# Side-chain changes in a minibinder against a Chryseobacterium DUF3892 domain-containing protein

Target sequence: MAHYAISGVWKDANGTITDYAIHTANKEKNTVDNPAKKYSKAEAIKLLDNSQNSAQTLLWNYTSKVWKWGTDIIVVATGTNKYLRTIQDGTVQDNLDHLINYTFVTNNMS

Starting binder, 64 residues: QHFSKNAGKKLFALPSEKQKEMVMLAFATLGEKVFEDFIKNFTPEEKKIALELYKKYRAPNRIQ

Folding the sequences together gives this model.
């Protein structure tokens, strides 16, 4: 049984998530490991489609200046298509918009 | 990952402190090697500030 934290995303020019920044984590100790690894969308789905693995978003609170656990992330399927979504509202991109945008960072700093 | 020789100027010219913070959070979660490459061409004063921010934001050991 393994737990993971997703702290950020990469997006293509259309705003579609292409990659996820994923940390290994320990939910019982309330810790996350560094650094995050960059997973392609397919790699992230393969990781979390395994019932032995669980994940949550990892959010920075800009007011309190601390990291907090967010919402659970699951793999959902529609026919042969699979994608990640948070449990709370049913839309993947809206719930992942609060994560760090690594594409913005690299585009503006390169 | 290749960063501009002007990366320090670009970072500190961002229009809001929240955007600067987001950039630092991204590097803090990607690891020390990526961060060192990002700041390699910063001025000494820029490096000092960036290192202090990196320590503040570097990947969490404990979640609240």
């Amino acid at each position: 049984m393994a737990h993971y934290a997703i702290s950020g995303v990469w997006k293509d020019a259309n705003g579609t998530i292409t990659d996820y920044a994923i940390h290994t984590a320990n939910k019982e100790k309330n810790t996350v490991d560094n650094p995050a690894k960059k997973y392609s969308k397919a790699e992230a789905i393969k990781l979390l489609d395994n019932s032995q693995n669980s994940a949550q978003t990892l959010l920075w609170n800009y007011t309190s200046k601390v990291w907090k656990w967010g919402t659970d992330i699951i793999v959902v399927a529609t026919g042969t298509n699979k994608y990640l979504r948070t449990i709370q509202d049913g839309t993947v991109q809206d719930n992942l918009d609060h994560l760090i945008n690594y594409t913005f960072v690299t585009n503006n700093m390169s | 990952q290749h960063f501009s020789k002007n990366a320090g100027k670009k970072l500190f010219a961002l229009p809001s402190e929240k955007q600067k913070e987001m950039v630092m959070l991204a590097f803090a979660t990607l690891g020390e090697k990526v961060f060192e490459d990002f700041i390699k061409n910063f001025t000494p004063e820029e490096k000092k500030i960036a290192l202090e921010l990196y320590k503040k934001y570097r990947a969490p050991n404990r979640i609240q």

The site combines a helical patch on the target (Y102, F104, V105, M109) with strands bearing V32, L58, W60, W67 and W69. The binder's second helix lies across both regions, while its C-terminal tail reaches the strands.

All structures are computed, and each change's effect is inferred from a modelled interface rather than measured. Each variant is compared with the baseline, the best design so far.

## Q19F + L30H + Q64E

Q19F + L30H + Q64E is predicted to be harmful. In the binder's second helix, F19 packs against target F104, while H30 hydrogen-bonds to target Y102 but gives up leucine's contact with W10. In the tail, E64 adds a backbone bond to target W67. The cost of a polar ring among aromatic side chains may outweigh these gains.

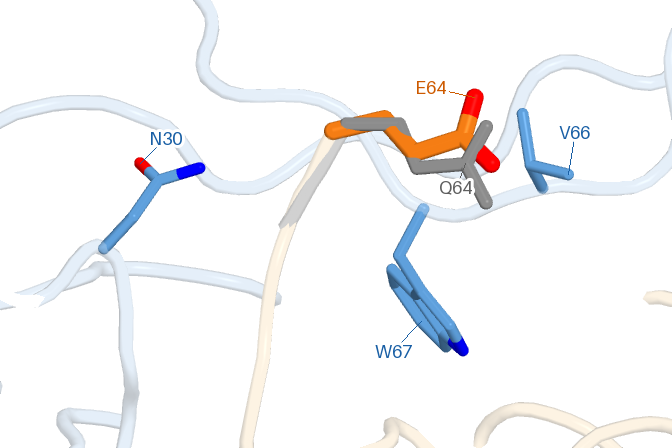
Q64E beside target N30, V66 and W67, with the old side chain gray, the new one orange and target residues blue. Each close-up shows one of several predicted models, with close polar atoms joined by dashes; the text counts only contacts that most of the models share.

## A26L + N61H

Predicted affinity is about the same with A26L + N61H, so the baseline stays. Leucine meets the same target residues as alanine, Y102 and V105, and binder H61 pairs its backbone with target V32. Binder V23 and F27 lose some packing, perhaps offsetting any benefit.

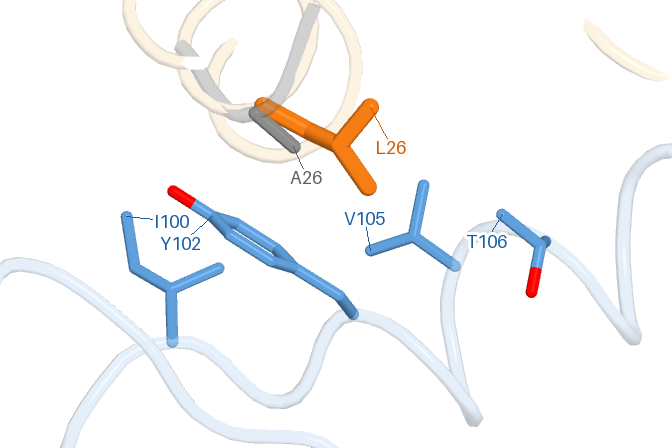
A26L beside target Y102 and V105.

## K10A + M22W + I63N

With K10A + M22W + I63N, predicted affinity is lower. The variant cannot be placed reliably, leaving only the old contacts as evidence. Binder K10 meets target M109 and S110, binder M22 rests on target F104, and binder I63 sits among target V32, L58, W67 and W69. Asparagine seems ill suited to that last, hydrophobic patch, though any of the changes could contribute.

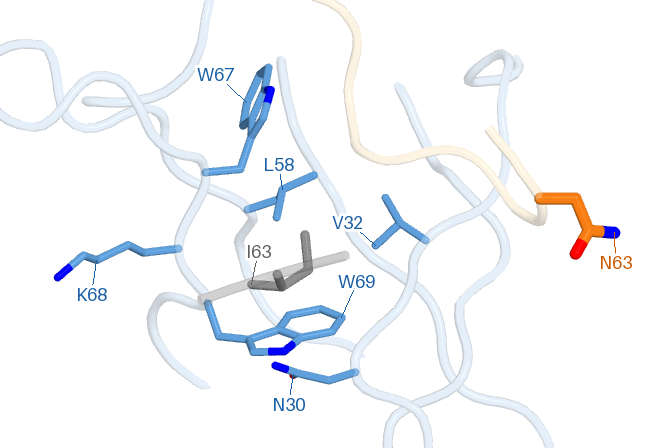
I63N, laid onto the baseline pose, near target V32, L58, W67 and W69.

## L25D + I63Q

L25D + I63Q is predicted to be very harmful, and the binding pose is again uncertain. In the baseline, binder L25 lies against target W60, Y62 and W67. Burying aspartate there would strip water from a charge, while glutamine would bring a polar amide to the tail's hydrophobic contact.

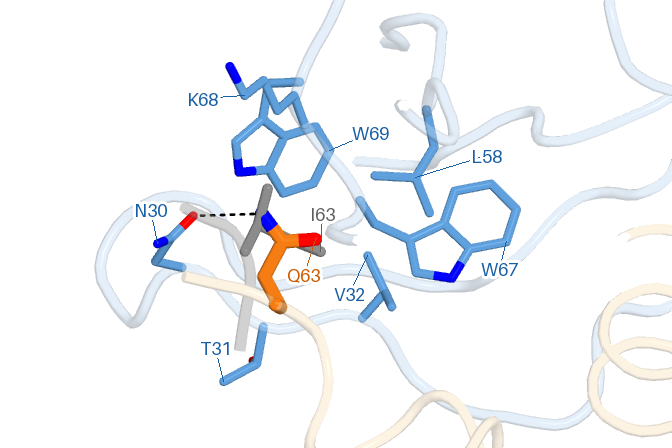
I63Q with target V32, L58, W67 and W69.

## S4D + I63V

Predicted affinity is higher with S4D + I63V, which becomes the baseline. Near the binder's N-terminus, D4 forms a backbone hydrogen bond to target N108, whereas serine only grazed the target. The smaller V63 loses contact with target W67 but keeps V32, L58, K68 and W69, along with backbone pairing to N30. Valine preserves isoleucine's branched, nonpolar character, although either change could account for the gain.

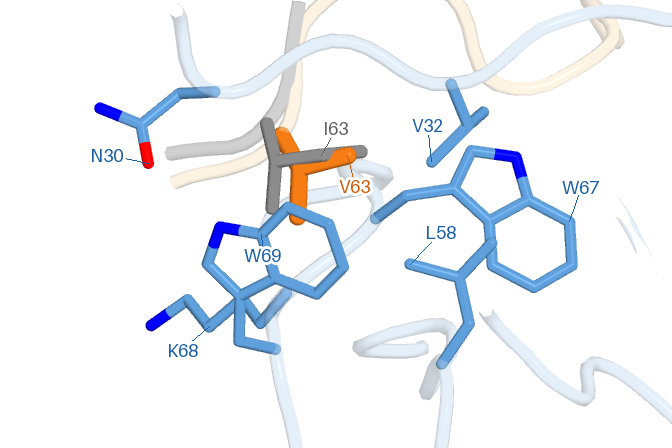
I63V among target N30, V32, L58, K68 and W69.

## K10S + V63S

K10S + V63S gives a much lower predicted affinity. Binder K10, in the first helix, is only marginally engaged in this baseline, and its replacement makes no lasting contact. S63 hydrogen-bonds to target N30 but loses valine's packing on V32, L58, K68 and W69. That loss is the likelier cause, since a hydroxyl is a poor substitute for buried hydrocarbon.

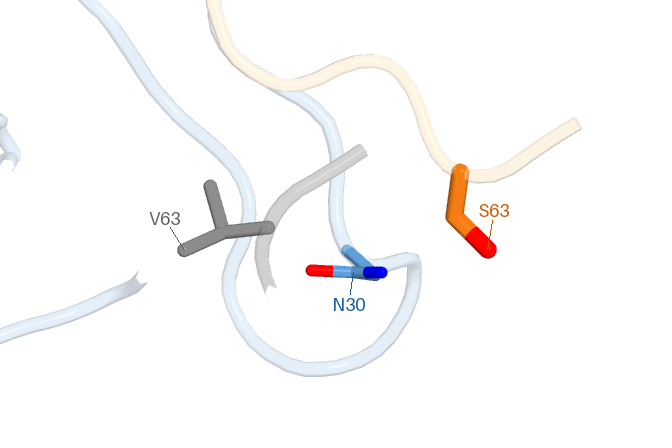
V63S beside target N30, with the old binder laid onto the new pose.

## E21Q + R58P

E21Q + R58P is predicted to be very helpful, and both changes are carried forward. Binder Q21 gives up glutamate's salt bridge to target K65 and hydrogen bond to W60, and merely brushes Y62. In the tail, P58 keeps a backbone bond to target W67 and adds packing on W60. Proline may stiffen the tail in its bound shape, but its effect cannot be separated from that of removing the charge at position 21.

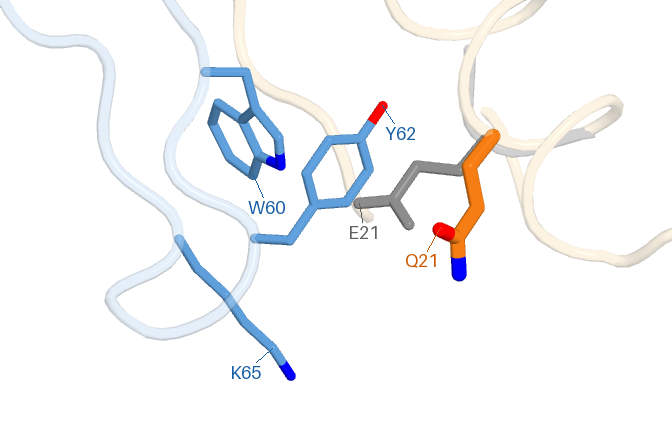
E21Q beside target W60, Y62 and K65.

## A7G + F38I

Predicted affinity is lower for A7G + F38I. Binder G7 loses alanine's contact with target N108, and I38, in the third helix, trades target F104 and N108 for M109. Backbone bonds from the binder's N-terminus also disappear. Glycine's flexibility and the missing aromatic ring may loosen this side of the interface.

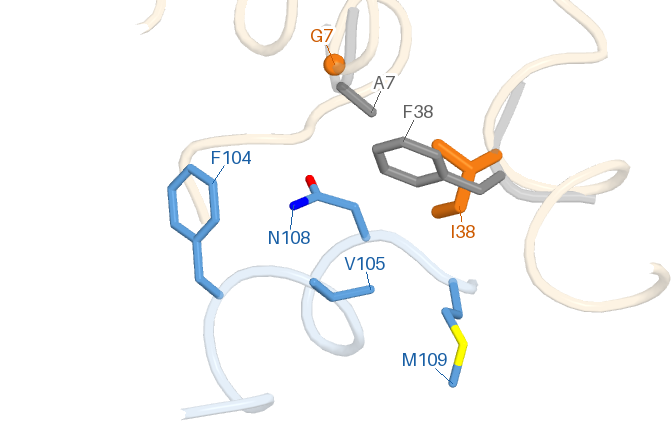
F38I and A7G near target F104, N108 and M109.

## L11F + A26T + R62K

L11F + A26T + R62K is predicted to be helpful and becomes the baseline. The binder's larger F11 reaches target M109, its branched T26 packs on target V105 as well as Y102, and its K62 hydrogen-bonds to the backbone of target K29. Binder K10 regains target M109 and S110, while N-terminal backbone bonds are lost. Every changed residue adds a contact, so none can be singled out.

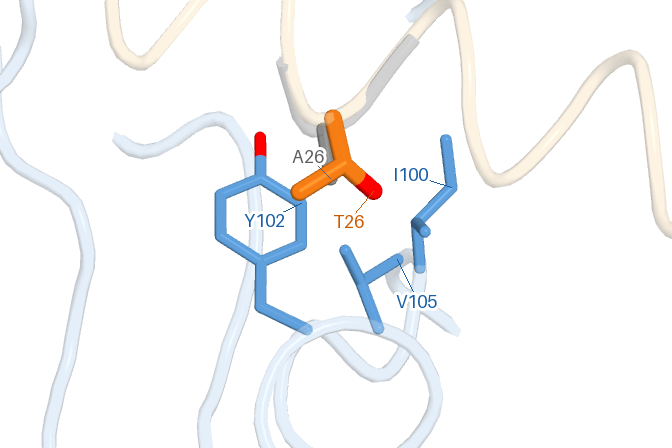
A26T beside target I100, Y102 and V105.

## H2S + F3H

H2S + F3H is predicted to be harmless, but is not kept. Binder S2 and H3 form backbone bonds to target S110 and M109, while phenylalanine's packing and binder K10's contacts there disappear. The exchange appears roughly even.

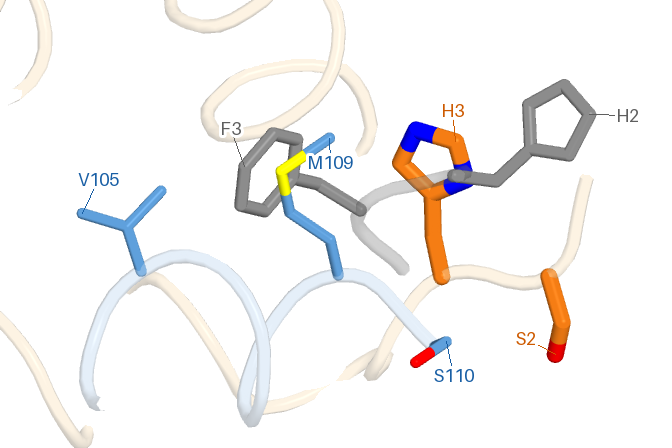
F3H and H2S near target M109 and S110.

## F3L + N61L

F3L + N61L leaves predicted affinity about level, and the baseline stands. Binder L3 no longer holds target M109 and S110, and binder L61 loses the backbone bond to target V32. Neither contact seems essential.

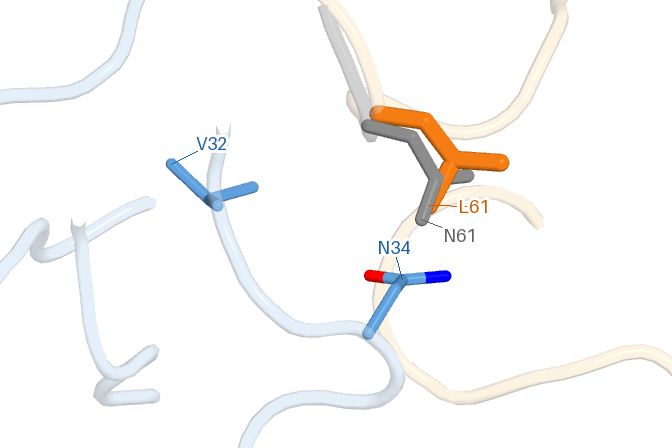
N61L near target V32 and N34.

## F3W + M22R + L25Y

Predicted affinity is far lower with F3W + M22R + L25Y. Binder W3 adds contact with target V105, and R22 rests on target I100 as methionine did. Binder Y25 hydrogen-bonds to the backbone of target S7 but leaves W60 and Y62. Tyrosine may fit leucine's space poorly, and arginine's charge beside a nonpolar surface may add to the cost.

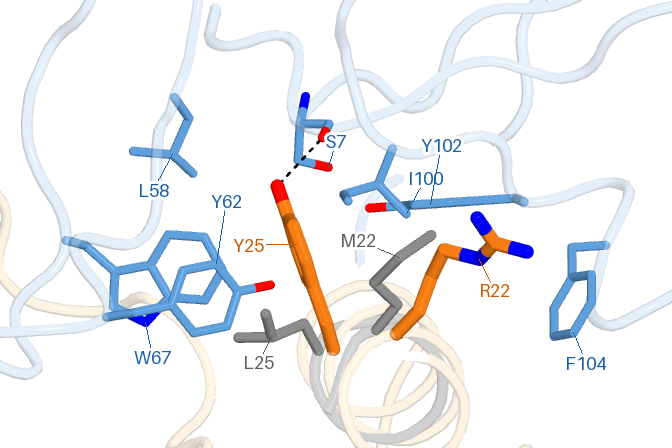
L25Y and M22R near target S7, Y62, W67 and I100.

## F11S + L14I + A59T

F11S + L14I + A59T is predicted to be harmful. Binder S11 loses target M109, and binder I14 loses both F104 and M109. In the tail, T59 stays as peripheral as alanine. Binder F3 and K10 also withdraw from target M109, suggesting that the hydrophobic cluster around this methionine has come apart.

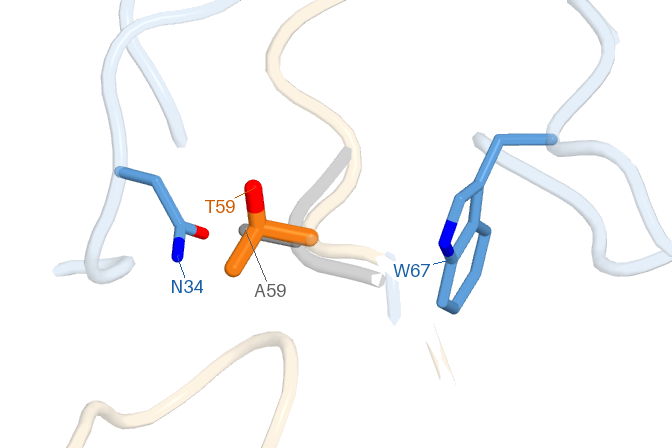
A59T near target N34 and W67.

## D4S + N61V

D4S + N61V is predicted to be harmless and leaves the baseline in place. Binder position 4 only skims the target with either residue. Binder V61 retains the bond to target V32, which uses backbone atoms and so does not need asparagine's side chain.

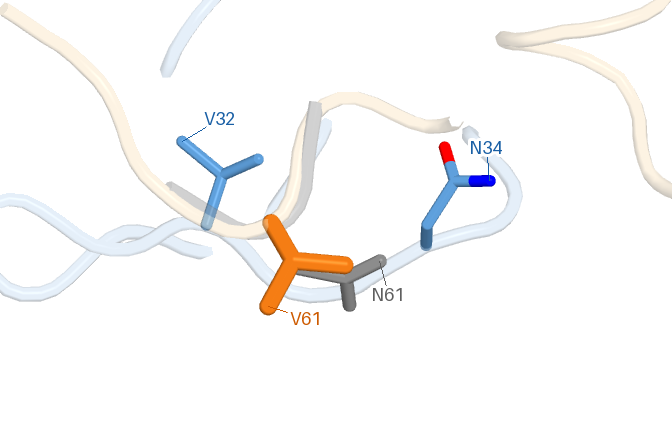
N61V near target V32 and N34.

## L25S + Y57F

L25S + Y57F is predicted to be strongly harmful. Binder F57 packs against target W60 just as tyrosine did. The small, polar S25, however, loses target W60 and scarcely reaches Y62, W67 and I100, making it the more probable cause.

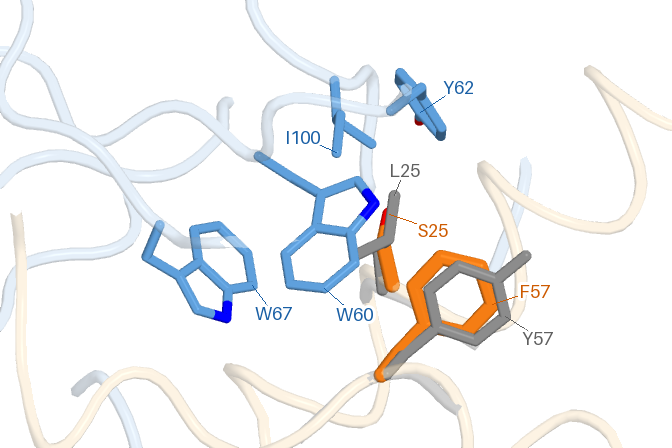
L25S and Y57F with target W60, Y62, W67 and I100.

## K10T + L25F + Q64K

For K10T + L25F + Q64K, predicted affinity is much lower. Binder T10 loses the hydrogen bond to target S110, while K64 keeps glutamine's contacts. Binder F25 retains target W60 and W67 but loses Y62 and I100. Together with the other replacements of L25, this suggests that shape matters there as well as hydrophobicity.

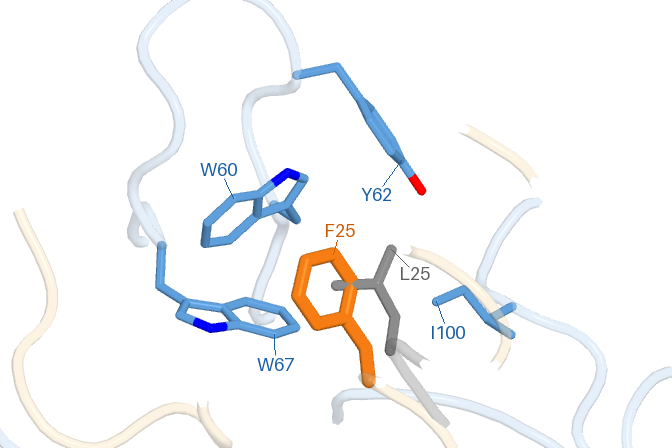
L25F among target W60, Y62, W67 and I100.

## F3Y + L14F + K62R

F3Y + L14F + K62R is predicted to be harmful. Binder R62 preserves the bond to target K29, but Y3 makes no stable contact and F14 keeps only target F104. Binder K10 also disengages, so poorer coverage of target M109 is again a plausible explanation.

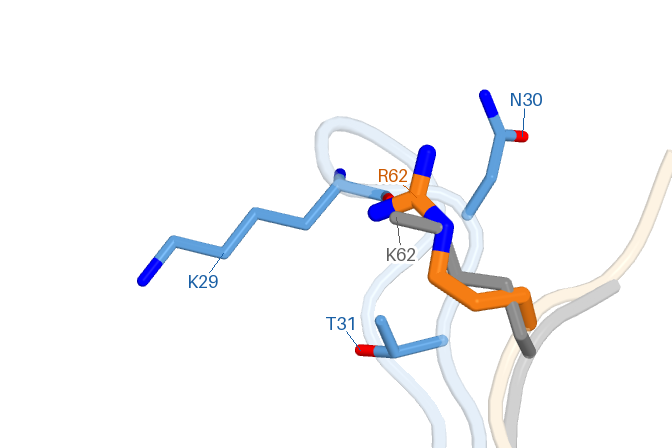
K62R beside target K29, N30 and T31.

## A7V + Q64S

Predicted affinity hardly moves with A7V + Q64S, and neither change is retained. Binder V7 picks up target M109 as binder F3 releases it. In the tail, S64 shifts its packing from target V66 to K68 and keeps the backbone bonds to W67 and W69, which may matter more than the side chain.

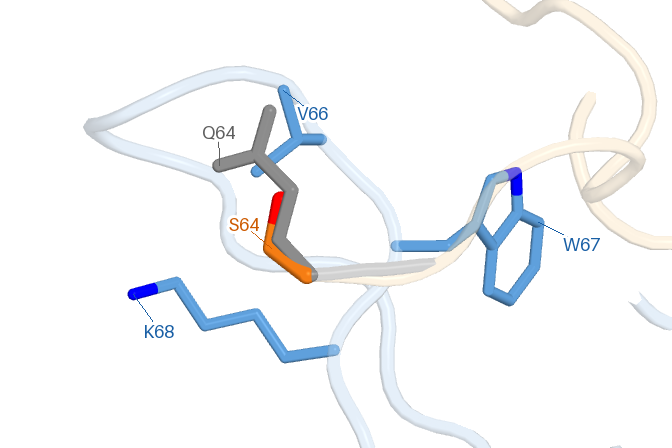
Q64S beside target V66, W67 and K68.

## P60I + N61L

With P60I + N61L, predicted affinity is lower. Binder P60 nestles against target V32, N34, L58 and W67, whereas isoleucine reaches only T31. Binder L61 takes over part of the vacated surface. Since N61L was tolerated alongside F3L, losing proline's compact, rigid ring is the likelier problem.

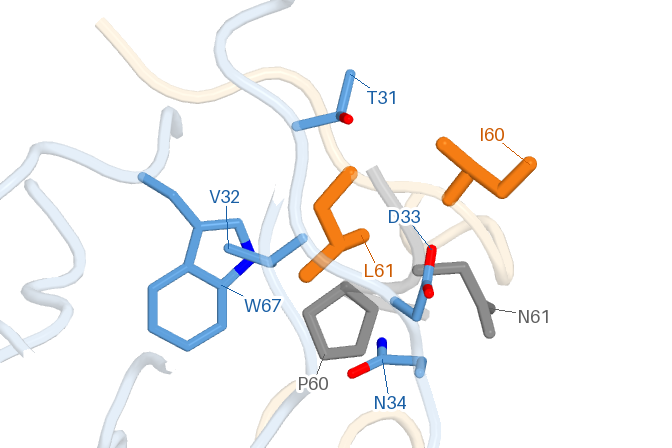
P60I and N61L near target T31, V32, N34 and W67, with the old binder laid onto the new pose.

## The resulting design

Best design: QHFDKNAGKKFFALPSEKQKQMVMLTFATLGEKVFEDFIKNFTPEEKKIALELYKKYPAPNKVQ

It carries S4D + L11F + E21Q + A26T + R58P + R62K + I63V, and its predicted affinity is far higher than the starting binder's, with a confidently modelled interface.

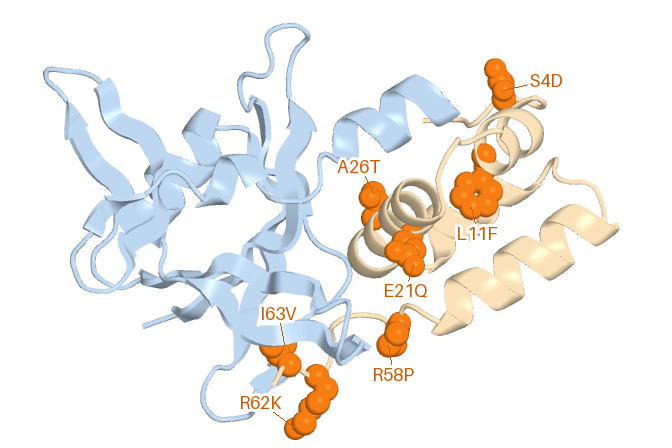
The final complex, with the target pale blue, the binder pale orange and side chains that differ from the start as orange spheres.

## What this target wants from a binder

Because the changes come in groups, preferences at single positions are inferences. In the binder's second helix, the predictions favor leucine at 25 against target W60, Y62, W67 and I100; variants with aspartate, serine, tyrosine or phenylalanine there all fare much worse. Nearby, the best design places T26, T29 and the nonpolar L30 around target Y102, and has a neutral glutamine at 21.

In the binder's tail, the predictions favor prolines at 58 and 60 and a branched hydrophobic residue such as valine at 63. Positions 61 and 64 bond through their backbones and tolerate several side chains. At the target's helical patch, they favor keeping binder F11, L14 and F38 around target M109, while binder positions 2 to 4 are more forgiving.

The changes to avoid, on these predictions, are polar residues at binder position 63, polar or aromatic residues at 25, loss of P60, and thinning of the hydrophobic cover over target M109.